The target is a bacterial protein containing a nucleotidyltransferase domain.

Target sequence: MAHGIQPGDIRYIINTLAKFPEVEKASIFGSRALGNFKKGSDIDLALHGDKVNFTTIAHVKDLLQEDSPMPYLFDVVDYTHCQSEELKNHIDQFGQTIYTK

The starting design is a helical minibinder of 93 residues: PSKIEMLRLELERVIAEYKRDPGDPELFEEALDVVKEARVELYEQKGKDPKVQEYIKRARRVLRKAKKAPRDPDRAIRLFRQVMDTVAEGEAQ

Computed backbone of the complex, before any changes:
Amino acid sequence: MAHGIQPGDIRYIINTLAKFPEVEKASIFGSRALGNFKKGSDIDLALHGDKVNFTTIAHVKDLLQEDSPMPYLFDVVDYTHCQSEELKNHIDQFGQTIYTK
Amino acid sequence: PSKIEMLRLELERVIAEYKRDPGDPELFEEALDVVKEARVELYEQKGKDPKVQEYIKRARRVLRKAKKAPRDPDRAIRLFRQVMDTVAEGEAQ
Repeated sequence: MAHGIQPGDIRYIINTLAKFPEVEKASIFGSRALGNFKKGSDIDLALHGDKVNFTTIAHVKDLLQEDSPMPYLFDVVDYTHCQSEELKNHIDQFGQTIYTK
Repeated sequence: PSKIEMLRLELERVIAEYKRDPGDPELFEEALDVVKEARVELYEQKGKDPKVQEYIKRARRVLRKAKKAPRDPDRAIRLFRQVMDTVAEGEAQ
């Protein structure tokens, strides 16, 4: 996968997501999915699931960004609840799935 | 000079340009990219050391504040420099 995130960091993200049964799938999107990222680029993460809600998004972001050893800022979005057709199309076309429940 | 020292030099070059054109969104983003890279560089070099982890966490918090200051150039500059100072302190551990 050409998202530029080290395998240990990917495992950390996956282990975090596994704590949330409402998260059925997660994908990397944005510059890391397109391959035009910089070393310090944020990690854009889309969560999929009918029961994903604002609390899920806030908790995942807090665990990955504030309560983790990783240096990255995270942009965590609810794909299932998202009303941006442009964003949904980007994730559908270029998103790199890193987690399935 | 270390990669982190080279990134500080690059940040000061960007800041000099930003002072001449305060509030320029492209220069603001360029400075953000430099300090984001510096934090990741510290993490890659020394991120397993618990003492260094304290500086990585502090730099992340300062970076979040800097990201919210695109309309306050003087504050943004102080925060960008604070990120680099924090990263440099972590490197010295």

The site consists mostly of two target loops, K38 to D42 and S68 to L73, joined by Q6 and the helical residues D9, Q65 and E66. Every structure and outcome here is a computed prediction, untested by experiment. Each design makes its swaps in the template, the best design so far, and is compared with it. Swaps are always in the binder.

## Design 1

Binder E41 forms a salt bridge with target K39, while binder Y43 hydrogen-bonds to target D9 and rests on P69, M70 and P71. Does E41->M + Y43->N make a weaker binder?

Yes, a far weaker one is predicted. Methionine touches target K39 without pairing charges, and asparagine reaches only P71. Either loss could be responsible.

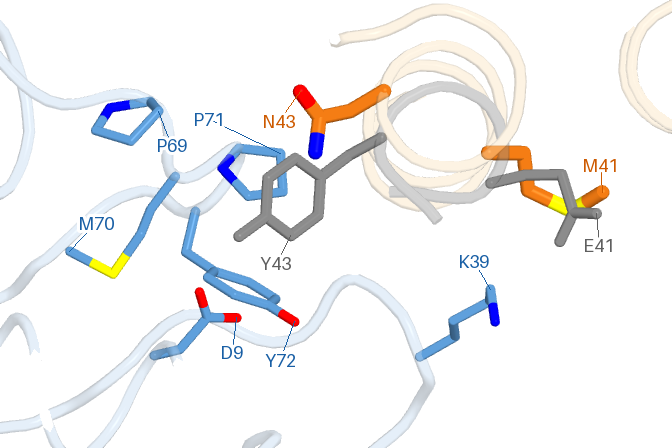
E41->M + Y43->N near target D9, K39 and P71, with old side chains gray, new ones orange and target residues blue. Throughout, dashed lines are the polar contacts of just the one model drawn; the discussion ignores those that don't recur across predictions.

## Design 2

Binder R39 hydrogen-bonds to the backbone of target P71, and binder E41 pairs with target K39. Does R39->W + E41->Y damage the interface?

Yes, predicted binding suffers. Tryptophan lies against target P71, Y72 and L73, while tyrosine finds no lasting partner. The added surface apparently cannot repay the lost polar bonds and neighboring packing.

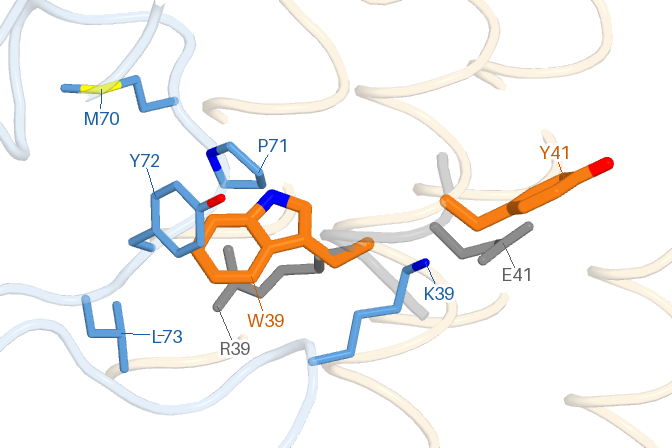
R39->W + E41->Y beside target K39, P71, Y72 and L73.

## Design 3

Binder K36 makes a salt bridge to target D42, and the hydroxyl of binder Y43 bonds to target D9. Does K36->S + Y43->F help or harm?

It greatly harms modelled binding. Serine still touches target G40 and phenylalanine still covers P69 to P71, but both target aspartates lose these partners. Packing alone seems insufficient.

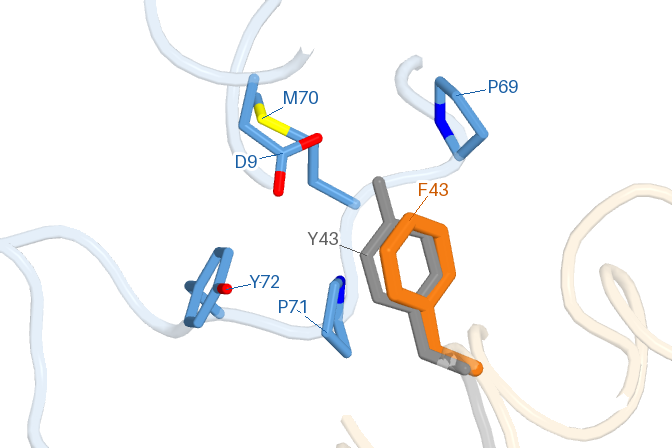
Y43->F beside target D9 and P69 to Y72.

## Design 4

Binder R60 hydrogen-bonds to the target backbone at Q65, E66 and M70, while binder Y43 holds target D9. Is the binder weaker with Y43->F + R60->V?

Yes, much weaker in the prediction. Each new residue touches only target P71. Neither side chain can donate a hydrogen bond, a plausible cause, though their shares cannot be separated.

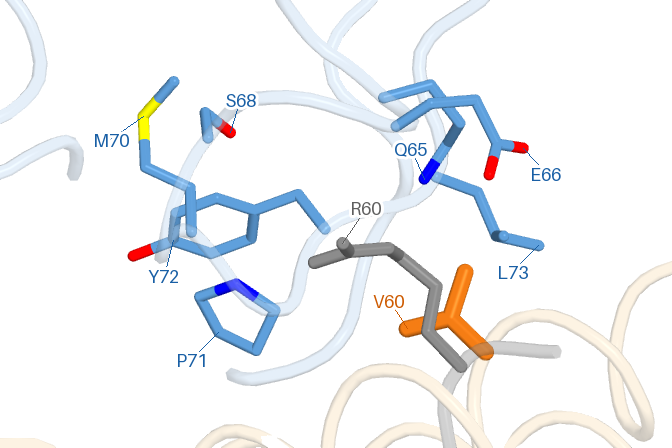
R60->V near target Q65, E66, M70 and P71.

## Design 5

Binder V40 sits among target K39, P71 and Y72. Does V40->L, which adds just one carbon, damage the interface?

Yes, computed binding suffers badly. Leucine keeps target K39 and Y72 but loses P71. Both side chains are hydrophobic, so valine's compact, branched shape is probably what suits this spot.

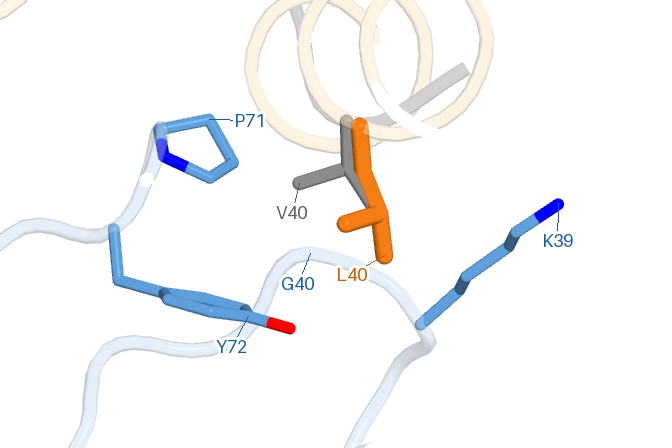
V40->L among target K39, G40, P71 and Y72.

## Design 6

Binder R39 and Y43 both lean on target P71, and each supplies a hydrogen bond. Is R39->L + Y43->I helpful or harmful?

It is predicted to be very harmful. The binder cannot be placed reliably, so no new contacts can explain the result, although both replacements lack hydrogen-bonding groups.

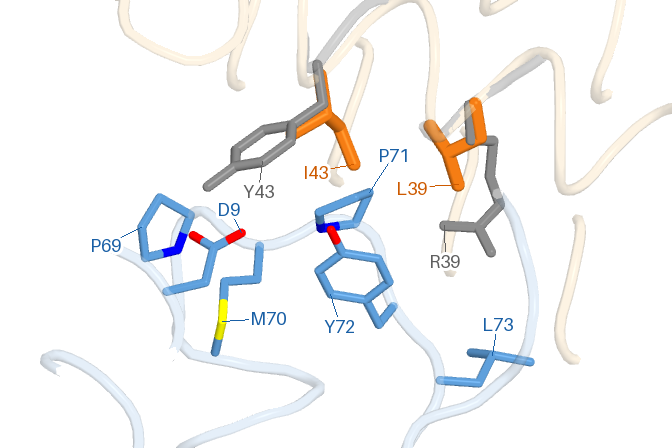
R39->L + Y43->I laid onto the template's pose, near target D9 and P71.

## Design 7

Binder Y43 spans target D9 and the loop around P71. Does Y43->I alone weaken the binder?

Yes, expected binding is far weaker, and the placement is again uncertain. This swap is enough without any change at binder position 39, perhaps because isoleucine has neither tyrosine's flat ring nor its polar tip.

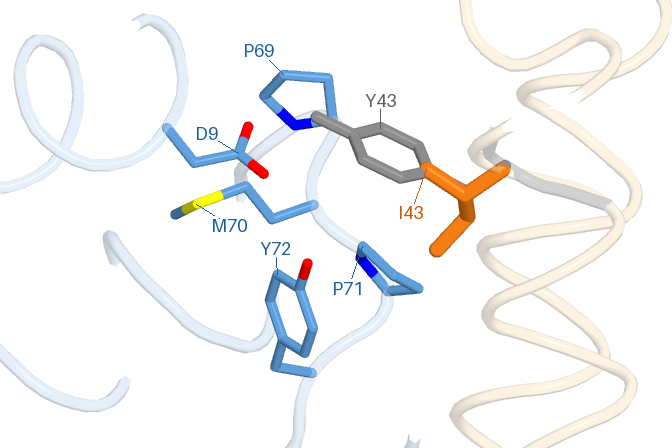
Y43->I laid onto the template's pose, near target D9 and P69 to Y72.

## Design 8

Binder E44 pairs with target K39, and binder R60 grips the target backbone. Is the interface damaged by E44->D + R60->Q?

No, predicted binding holds about level, and the template stays. Aspartate keeps the salt bridge and bonds to target Q6, while glutamine bonds to the backbone of target Q65 and Y72. Binder K57 also steps in with backbone bonds to target Q65, S68 and M70, which may compensate for the missing arginine.

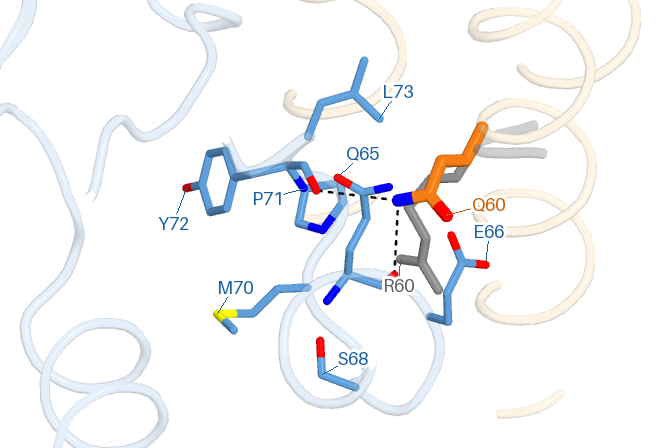
R60->Q near target Q65, Y72 and L73.

## Design 9

Binder E37 lies against target K39, and binder K57 only grazes target S68. Does E37->Q + K57->F help or harm?

It harms computed binding severely. Glutamine keeps its contact, and phenylalanine settles against target S68 and P69, so the contacts do not explain the drop. Losing a negative charge near the target's lysines might contribute.

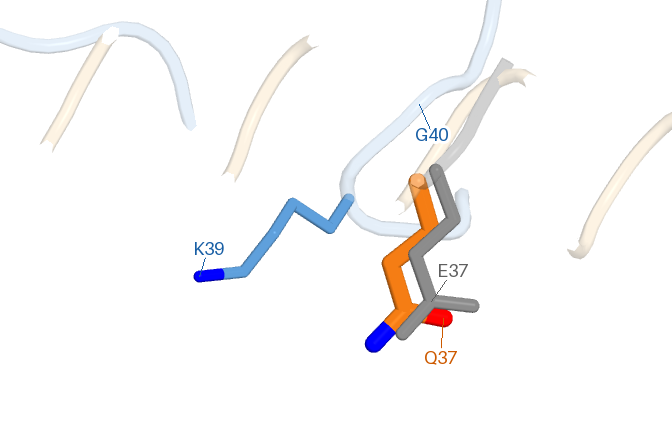
E37->Q beside target K39 and G40.

## Design 10

Binder K36 touches target G40 and pairs with D42. Does K36->Y give a weaker binder?

Yes, the modelled binder is much weaker. Tyrosine preserves the contact with target G40 but loses the salt bridge, as serine did. This single swap suggests that the positive charge matters.

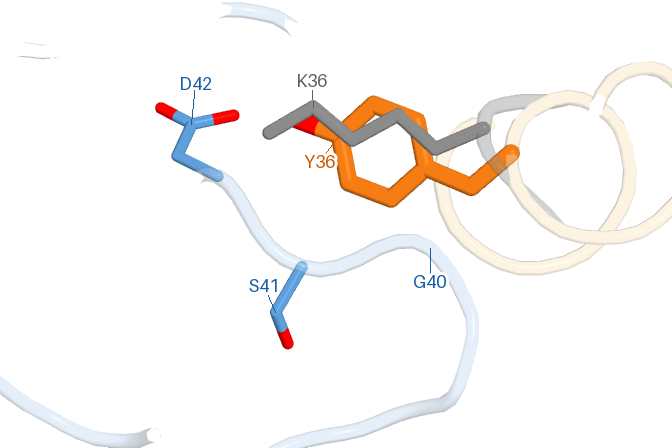
K36->Y beside target G40, S41 and D42.

## Design 11

Binder D33 rests against target K38 and forms a salt bridge with it. Does D33->L damage the interface?

No, predicted binding benefits, and this design becomes the template. Leucine contacts target K38 and G40. Among other shifts, binder R60 gains a salt bridge to target E66, and binder K67 loses its bridge to target D42. Lysine has a long hydrocarbon stem, and covering it may be worth more than a charge pair competing with water.

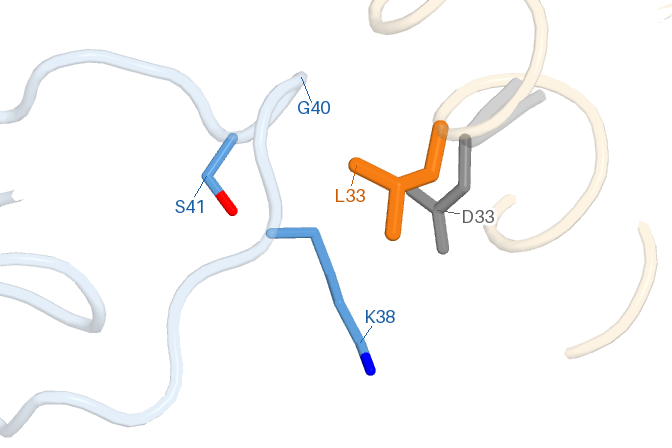
D33->L beside target K38, G40 and S41.

## Design 12

Binder L63 makes a hydrophobic contact with target L73. Is L63->A a help or a harm?

The prediction shows great harm. Alanine makes no steady contact, and binder Y43 and Q53 each lose an interaction with target P69. Removing the bulk may change how the binder sits along the loop.

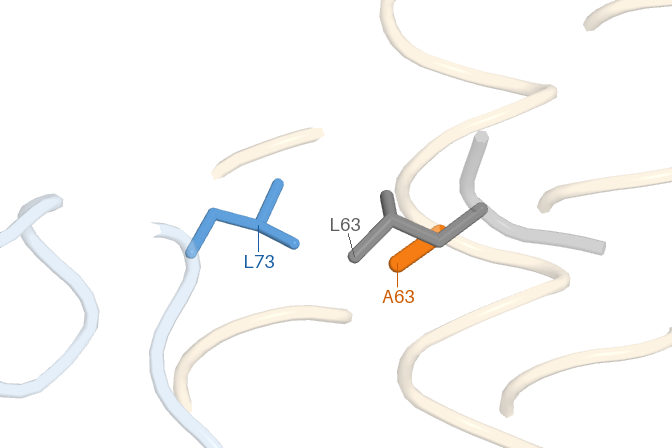
L63->A opposite target L73.

## Design 13

Binder L33 covers target K38 and G40, while binder Y43 links target D9 with the P71 loop. Does L33->I + Y43->V weaken binding?

Yes, it is expected to be far weaker, and no dependable pose emerges. Valine is the likelier culprit, given its resemblance to isoleucine at binder position 43, but neither swap is tested alone.

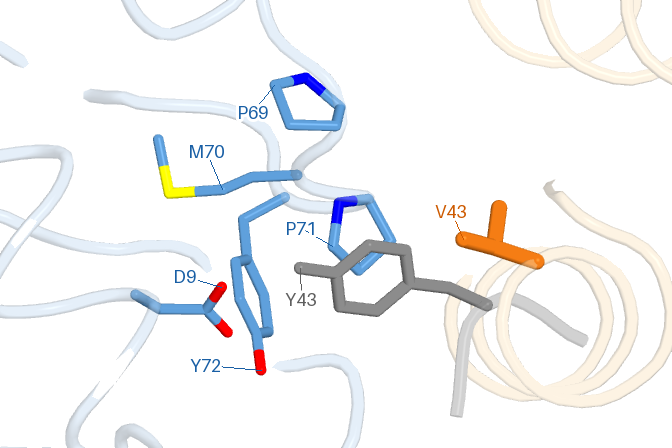
Y43->V near target D9 and P69 to Y72.

## Design 14

Binder R39 bonds to the backbone of target P71, and binder R64 pairs with target E66. Does R39->A + R64->K hurt the interface?

No, modelled binding improves, and both swaps join L33 in the template. Alanine only brushes target P71, while lysine keeps the salt bridge and also lies against E66. Binder R60 gives up its own salt bridge and gains backbone bonds to target S68 and M70, while binder L63 leaves target L73. Smaller side chains may let the loop settle better, though neither swap can take sole credit.

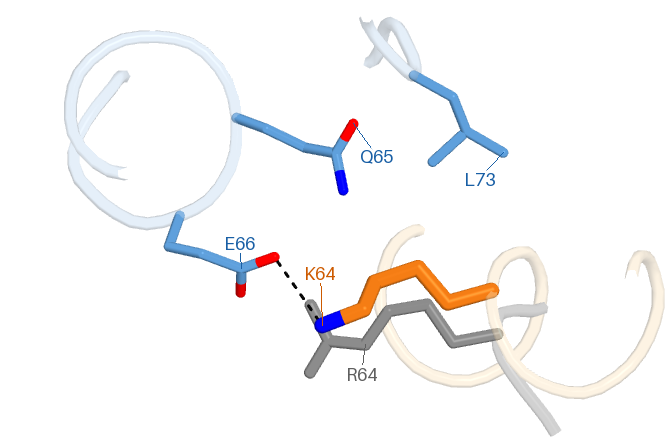
R64->K near target Q65, E66 and L73.

## Design 15

Binder I15, in the first helix, has no lasting contact with the target. Does I15->L help or harm?

Neither, really: predicted binding is about the same, and the template is kept. Leucine also stays clear of the target, which probably explains the tolerance.

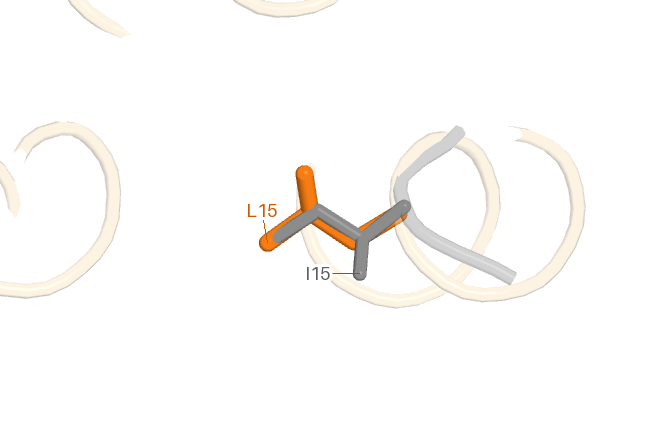
I15->L, with no target residue close enough to draw.

## Design 16

Binder Y43 still bonds to target D9 and covers P69 to P71. Does Y43->H make the binder weaker?

Not weaker, just about equivalent as computed, so the template keeps tyrosine. Histidine retains the hydrogen bond to target D9 and the packing against M70 and P71, though not P69. A flat ring that also hydrogen-bonds appears to be the useful shared feature.

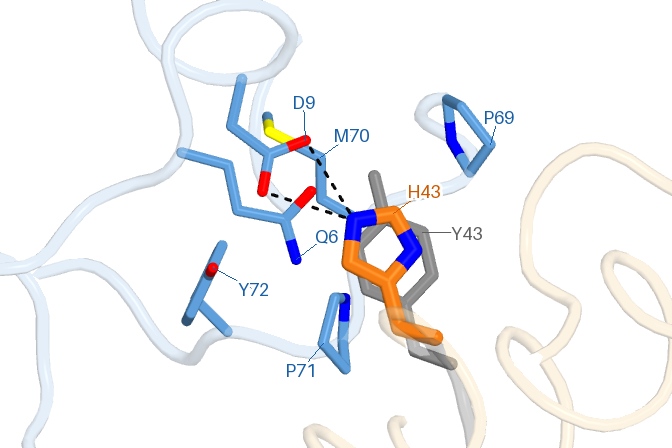
Y43->H beside target D9, M70 and P71.

## Design 17

Binder R60 now bonds to the target backbone at Q65, E66, S68 and M70. Does R60->K damage the interface?

No, binding is predicted to hold, and the template is unchanged. Lysine bonds to target Q65, S68 and M70. Like arginine and glutamine, it carries a donor on a flexible arm, which seems to suit these backbone carbonyls.

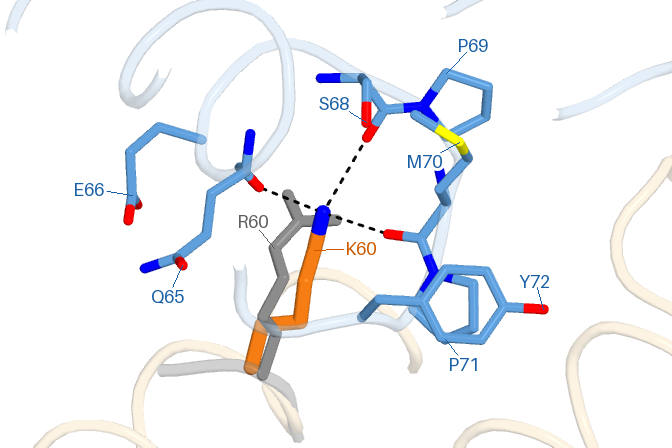
R60->K near target Q65, S68, M70 and P71.

## Design 18

Binder Y43 offers target D9 a neutral hydrogen bond while its ring lies on P69 to P71. Does Y43->R help or harm?

It harms predicted binding. Arginine forms a salt bridge with target D9 and touches P71, but gives up P69 and M70, and binder Q53 also lets go of target P69. A charge pair apparently cannot replace the ring's fit.

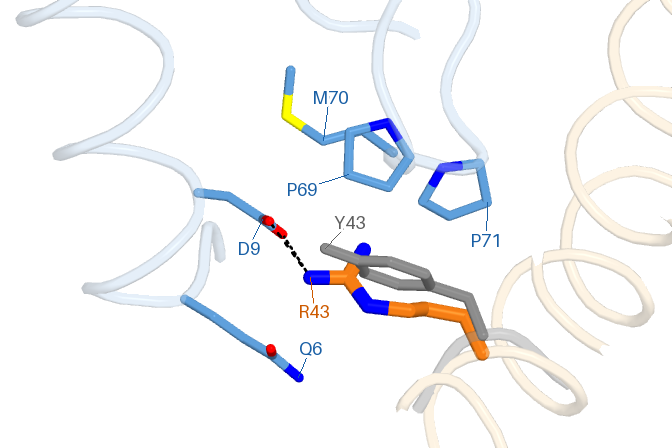
Y43->R beside target D9 and P69 to P71.

## What this target wants

The best design overall is design 14, carrying D33->L + R39->A + R64->K. It is predicted to bind far better than the start, with a confidently modelled interface.

Final sequence: PSKIEMLRLELERVIAEYKRDPGDPELFEEALLVVKEAAVELYEQKGKDPKVQEYIKRARRVLKKAKKAPRDPDRAIRLFRQVMDTVAEGEAQ

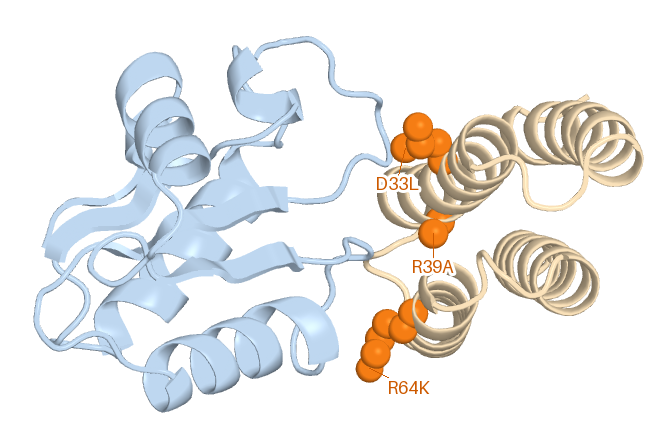
The final complex, with the target pale blue, the binder pale orange and the side chains of D33->L + R39->A + R64->K as orange spheres.

The predictions favor a binder whose second and third helices grip the loop around target P71. Binder position 43 does best with a ring that can hydrogen-bond to target D9, either tyrosine or histidine, and position 40 with compact valine. Binder position 60 suits a long donor for the target backbone, such as arginine or lysine. Leucine is favored over alanine at binder position 63, even though its direct contact is absent from the final complex.

Around this core, the favored design places leucine at binder position 33 against target K38 and G40, and lysine at 36 opposite target D42. It keeps binder E37, E41 and E44 around target K39, though none is tested alone. Binder A39 and K64 are favored as a pair, with the lysine facing target E66.

The predictions argue against aliphatic side chains or arginine at binder position 43, leucine at 40, losing the charge at 36 and trimming 63 to alanine. They also favor judging each salt bridge separately: the one at binder position 36 appears worth keeping, while the one at 33 is better traded for hydrophobic packing.